The starting design is an antibody Fv modeled against an N-acetyltransferase from Eubacteriales. The structures here are computed, not measured, so read every effect on binding as a prediction.

Target sequence: MIREFHKDELDAVMQLWMNAITKAHPFIPREHWLNQYRIVRNEHLSMAKTFVYGEHGRLKGFVSILEGSFIAALFVDADNWNHGIGTKLIEWCQKKYPHLEVNVYKKSENTVHFYTKHGFVVERELTNSDTCEQELFMTWKKD

Starting design: VH: QVQLVQSGAEVKKPGASVKVSCKASGYFFSNFAIHWVRQAPGQGLEWMGYIRIKDGDTKYNEKFKGKATMTSDTSASTAYMELSSLRSDDTAVYYCARPLTEGSPFKYWGQGTTVTVSS VL: DIVMTQSPSTLSASVGDRVTITCKASQSIKKQLAWYQQKPGKAPKLLISDADILRKGVPSRFSGSGSGTEFTLTISSLQPDDFATYFCQQFNSFPRTFGQGTKLEIK

Numbering is sequential along each chain. Antibody residues are marked heavy or light, and unmarked residues belong to the target.

In CDR-H1, heavy F28 rests against the helical residues I39 and E43. In CDR-H3, heavy L100 and heavy Y108 meet E67, heavy T101 lies on F70, and heavy E102 hydrogen-bonds to the loop residue S129. CDR-L2 covers the target's strands: light I53 sits among H99, E101, F137 and T139, while light D50, light D52 and light R55 form salt bridges with R124, K141 and E101, respectively.

Round 1 combines G to N at heavy position 26 with D to I at light position 50. Predicted affinity is essentially unchanged, and the starting design remains the current lead. Heavy N26 loses the glycine's faint contact with M47. Light I50 trades the R124 salt bridge for packing against E123 and F137, while light I53 leaves F137 and light F91 leaves R124. The salt bridge appears replaceable, perhaps because the new packing compensates.

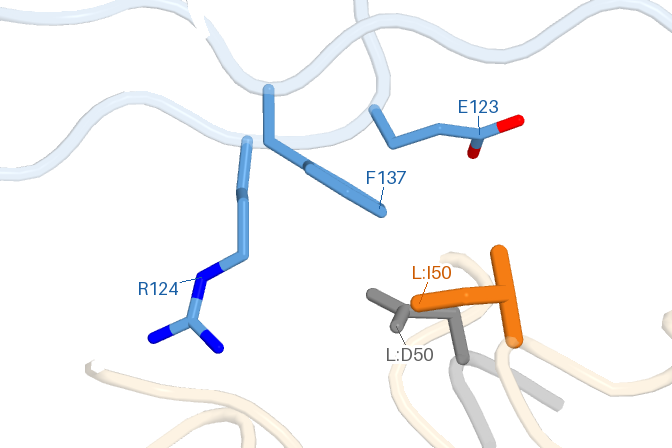
D to I at light position 50, with the old side chain in gray, the new one in orange, and target E123, R124 and F137 in blue. In every panel, a dashed line is a polar contact in that particular model; some don't hold up in repeat predictions, and the text doesn't count them.

Round 2 changes E to F at heavy position 102 and G to E at heavy position 103. Predicted affinity decreases sharply. Heavy E102 had hydrogen-bonded to both the backbone and side chain of S129, and heavy G103 had grazed R124. The variant cannot be placed reliably, so its contacts are unknown. A phenylalanine side chain cannot make those bonds, but either mutation could be responsible.

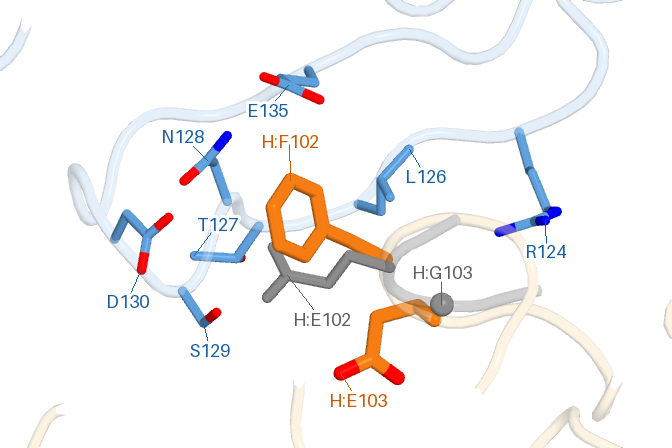
E to F at heavy position 102 and G to E at heavy position 103, with target R124, S129 and E135.

In round 3, the mutation is I to L at light position 53. The variant is superior by the score and becomes the current lead. Leucine keeps the contacts with H99, E101, F137 and T139 and also reaches K141. The two side chains are equal in size and both hydrophobic, so the gain probably comes from shape: branching farther from the backbone may fit this strand surface better.

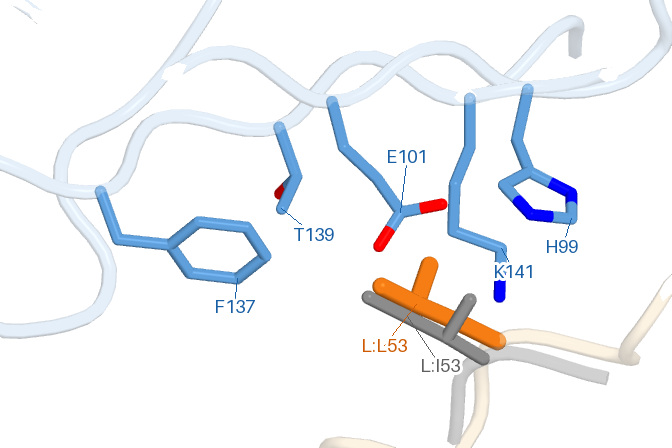
I to L at light position 53, among target H99, E101, F137, T139 and K141.

Round 4 pairs T to L at heavy position 101 with D to Y at light position 50. By the score, it is far inferior to the current lead. Heavy L101 still lies on F70, while light Y50 gives up the R124 salt bridge and leans on F137. Light L53 loses K141 and light F91 loses R124, although heavy G103 gains a backbone hydrogen bond to R124. Since round 1 tolerates losing the same bridge, tyrosine's bulk or the heavy-chain leucine is a likelier cause.

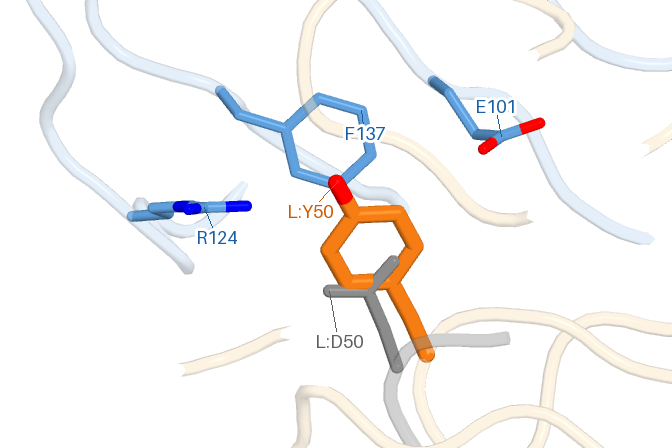
D to Y at light position 50, near target E101, R124 and F137.

Round 5 changes R to W at light position 96. Predicted affinity holds about level, and the mutation is not kept. Neither side chain makes a lasting contact with the target, which may explain why so large a chemical change in CDR-L3 matters so little.

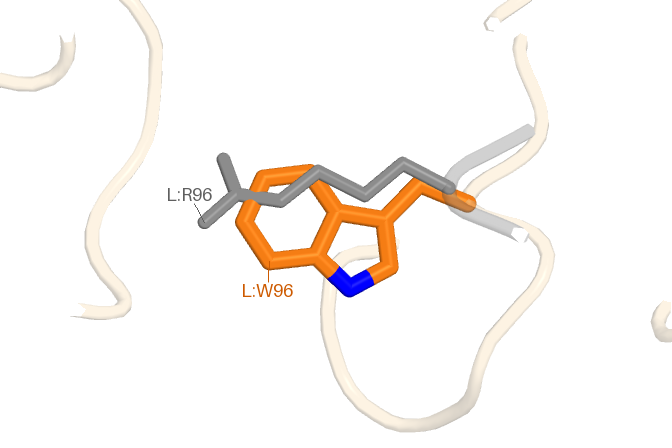
R to W at light position 96, with no target residue close enough to draw.

Round 6 introduces D to P at both light positions 50 and 52. The result is a large decrease in predicted affinity, with no dependable pose. The aspartates had paired with R124 and K141, and light D52 also made a backbone hydrogen bond to K141. Proline removes the charge and the backbone NH and restricts the chain, so two close together may distort CDR-L2.

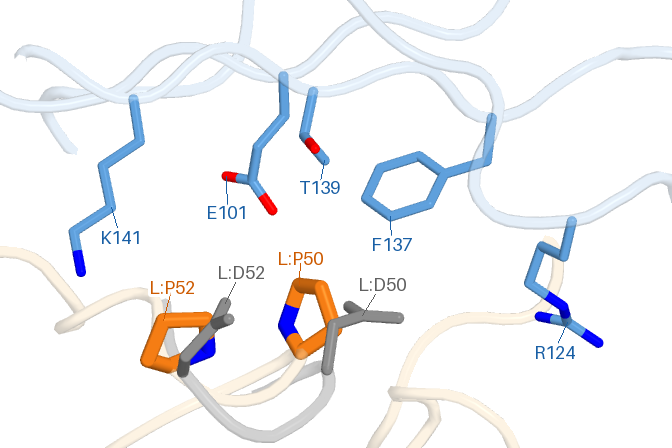
D to P at light positions 50 and 52, with target R124, F137 and K141.

Round 7 makes two mutations, N to Y at heavy position 31 and E to Y at heavy position 102. This variant is far inferior by the score. Heavy N31 had only brushed Q36 and I39, and its replacement finds no stable partner. Heavy Y102 lies against L126 and N128 without the S129 hydrogen bonds, and light D52 loses its salt bridge to K141. Removing the glutamate's charge near E135 might be expected to help, but any such relief seems outweighed.

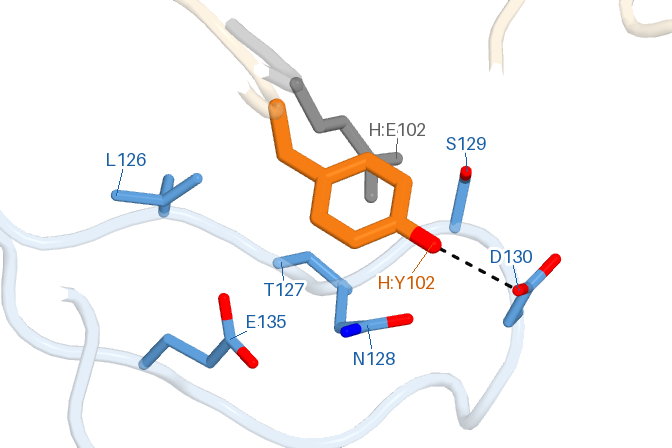
E to Y at heavy position 102, beside target L126, N128, S129 and E135.

In round 8, L to G at heavy position 100 accompanies T to I at heavy position 101. Predicted affinity decreases. Glycine gives up most of the leucine's contact with E67, while heavy I101 keeps F70 and adds F137. Other residues close around E67, including heavy R98 with a salt bridge, but heavy F28 loses its backbone hydrogen bond to E43. Lost packing and a looser CDR-H3 are plausible costs, though the isoleucine may contribute.

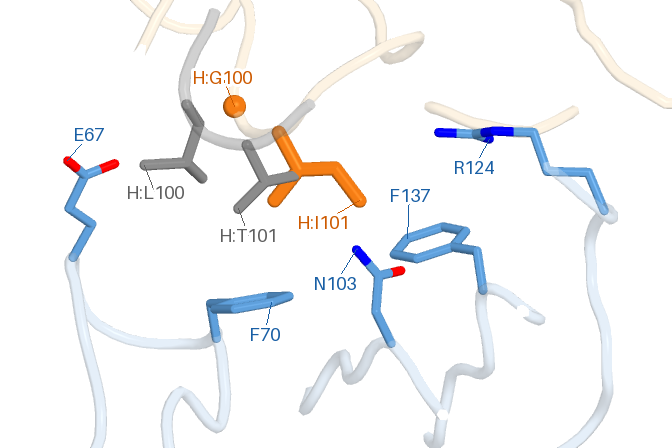
L to G at heavy position 100 and T to I at heavy position 101, with target E67, F70 and F137.

Round 9 takes F to R at heavy position 28 and R to H at heavy position 52. Predicted affinity decreases steeply. In the current lead, heavy F28 rests on I39 and heavy R52 just reaches S129. Putting a charge against the hydrophobic I39 may be unfavorable, but the variant has no trustworthy pose to show which mutation matters.

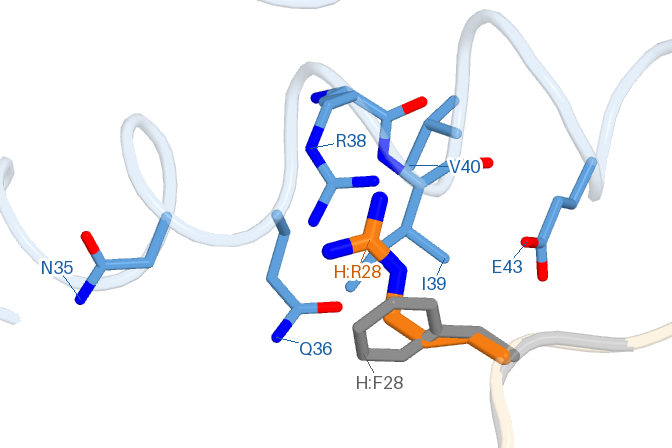
F to R at heavy position 28, laid onto the earlier design's pose near target R38, I39 and E43.

Round 10 brings together Y to H at heavy position 27 and G to S at heavy position 103. Predicted affinity increases, and both mutations enter the current lead. Heavy H27 lightly touches I39, E43, H44 and M47, where tyrosine had only grazed E43. Its neighbor, heavy F28, leaves I39 and E43 for M47 and L66, and heavy S30 gains a hydrogen bond to Q36. Heavy S103 adds a backbone hydrogen bond to R124. The aromatic ring's new hydrophobic seat could explain the gain, but the two mutations are not separated here.

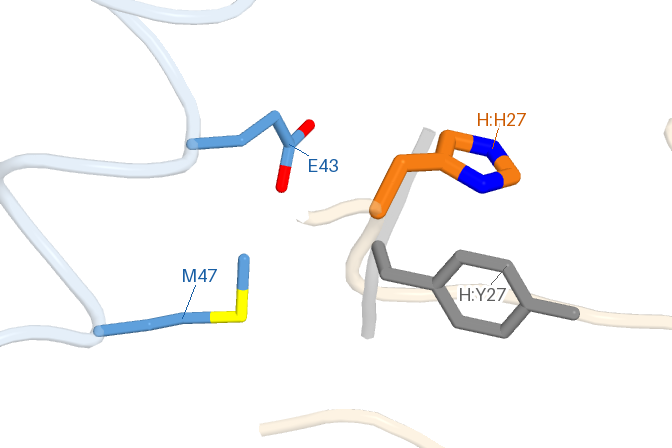
Y to H at heavy position 27, next to target E43 and M47.

Round 11 changes F to V at heavy position 28. The score is about even, so phenylalanine stays. The ring had packed against H44, M47 and L66, whereas valine only skims I39 and H44. Meanwhile, heavy F29 takes up L66 and heavy N31 meets D130, suggesting that neighbors in the loop can make up for the smaller side chain.

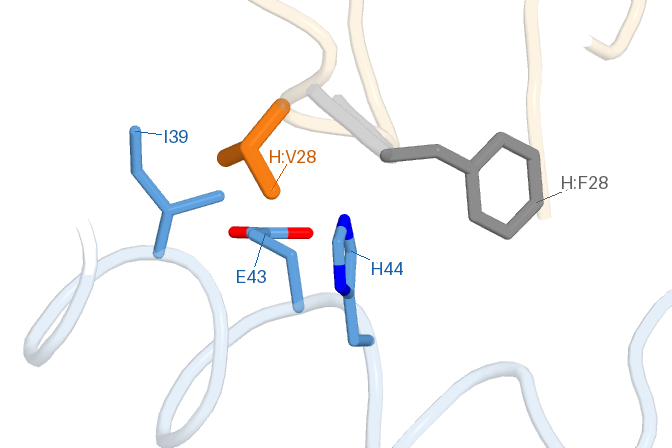
F to V at heavy position 28, with the old binder laid onto the new pose near target I39, E43 and H44.

The mutation in round 12 is E to L at heavy position 102. It is inferior by the score. Leucine settles against L126 and light F91 regains R124, but the hydrogen bonds to S129 disappear. This isolates the position also changed in rounds 2 and 7, and supports the inference that the target loop favors a well-placed hydrogen-bond acceptor over hydrophobic packing.

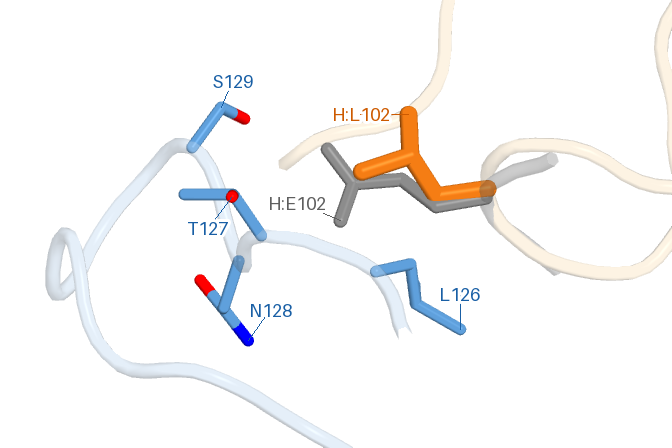
E to L at heavy position 102, along target L126, T127, N128 and S129.

Round 13 applies S to G at heavy position 103 and K to N at heavy position 107. The pair is superior by the score and is carried into the current lead. The restored glycine loses the backbone hydrogen bond to R124, and heavy N107 loses the lysine's salt bridge to E67 without finding another steady partner. These contacts do not explain the improvement, though the serine from round 10 is evidently dispensable here.

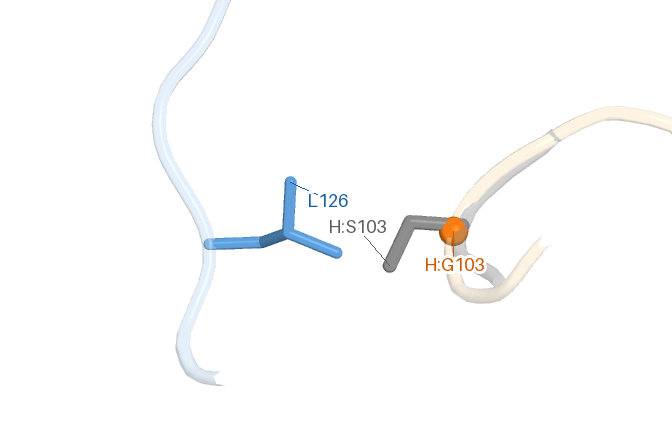
S to G at heavy position 103, with target L126.

Round 14 changes H to Y at heavy position 27 and R to Y at heavy position 52. Predicted affinity decreases greatly, and no reliable pose emerges. Heavy H27 had made glancing contact with E43 and M47, while heavy R52 had rested on S129. The reversion might undo the CDR-H1 arrangement, or tyrosine might fit poorly beside S129.

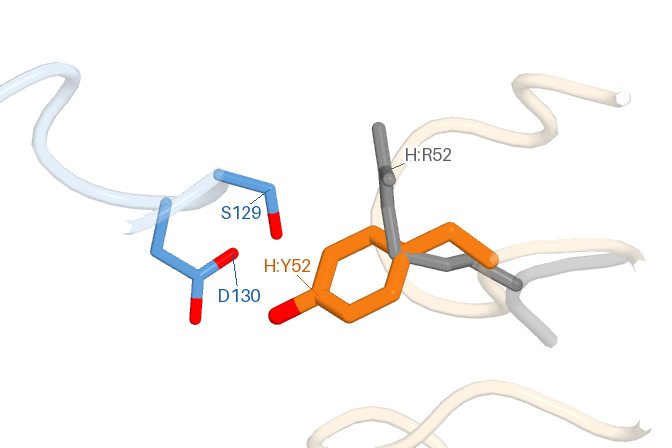
R to Y at heavy position 52, laid onto the earlier design's pose by target S129 and D130.

Round 15 combines N to S at heavy position 31 with D to S at light position 52. Predicted affinity barely moves, and the current lead stands. Heavy S31 hydrogen-bonds to D130, which asparagine had only brushed, and heavy S30 does the same. Light S52 holds K141 through a backbone hydrogen bond, without the salt bridge. The polar gains may balance the lost charge pair.

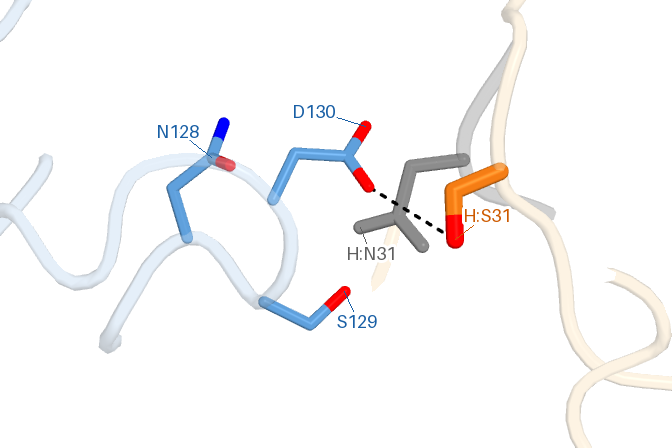
N to S at heavy position 31, near target N128, S129 and D130.

The best design overall comes from round 13. It is far superior to the start by the score, and its interface is predicted with confidence. It carries I to L at light position 53, Y to H at heavy position 27 and K to N at heavy position 107.

Final design: VH: QVQLVQSGAEVKKPGASVKVSCKASGHFFSNFAIHWVRQAPGQGLEWMGYIRIKDGDTKYNEKFKGKATMTSDTSASTAYMELSSLRSDDTAVYYCARPLTEGSPFNYWGQGTTVTVSS VL: DIVMTQSPSTLSASVGDRVTITCKASQSIKKQLAWYQQKPGKAPKLLISDADLLRKGVPSRFSGSGSGTEFTLTISSLQPDDFATYFCQQFNSFPRTFGQGTKLEIK

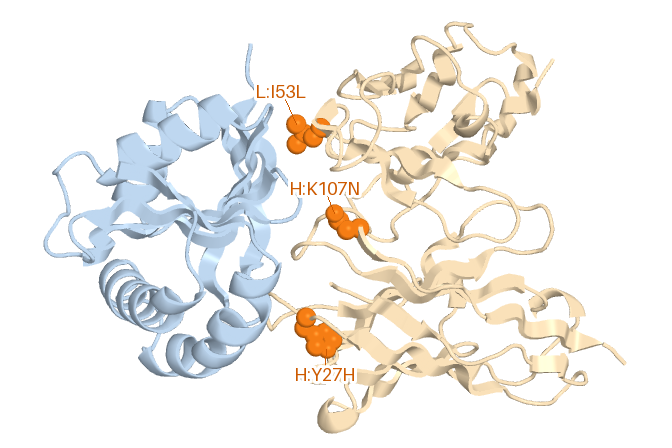
The final complex, with the target in pale blue, the binder in pale orange, and side chains that differ from the start as orange spheres.

The predictions favor a binder that covers the target's strands with CDR-L2 and holds the S129 loop with CDR-H3. The clearest preferences, each supported by a single mutation, are leucine at light position 53, against H99, E101 and T139, and glutamate at heavy position 102, hydrogen-bonded to S129. Histidine at heavy position 27 and asparagine at heavy position 107 are favored only on the evidence of paired mutations.

Around these, the preferred model has heavy L100 and heavy T101 against F70, heavy R52 against S129, and hydrophobic CDR-H1 side chains on M47 and L66, although valine is tolerated at heavy position 28. Light R55 and heavy Y108 supply polar contacts to E101 and E67 but remain untested. The aspartates at light positions 50 and 52 pair with R124 and K141, yet each can be replaced in at least one combination.

The predictions argue against hydrophobic or aromatic residues at heavy position 102 and paired prolines in CDR-L2. With less certainty about the individual cause, they also disfavor glycine at heavy position 100, larger aliphatic residues at heavy position 101, tyrosine at light position 50, arginine at heavy position 28, and ring side chains at heavy position 52.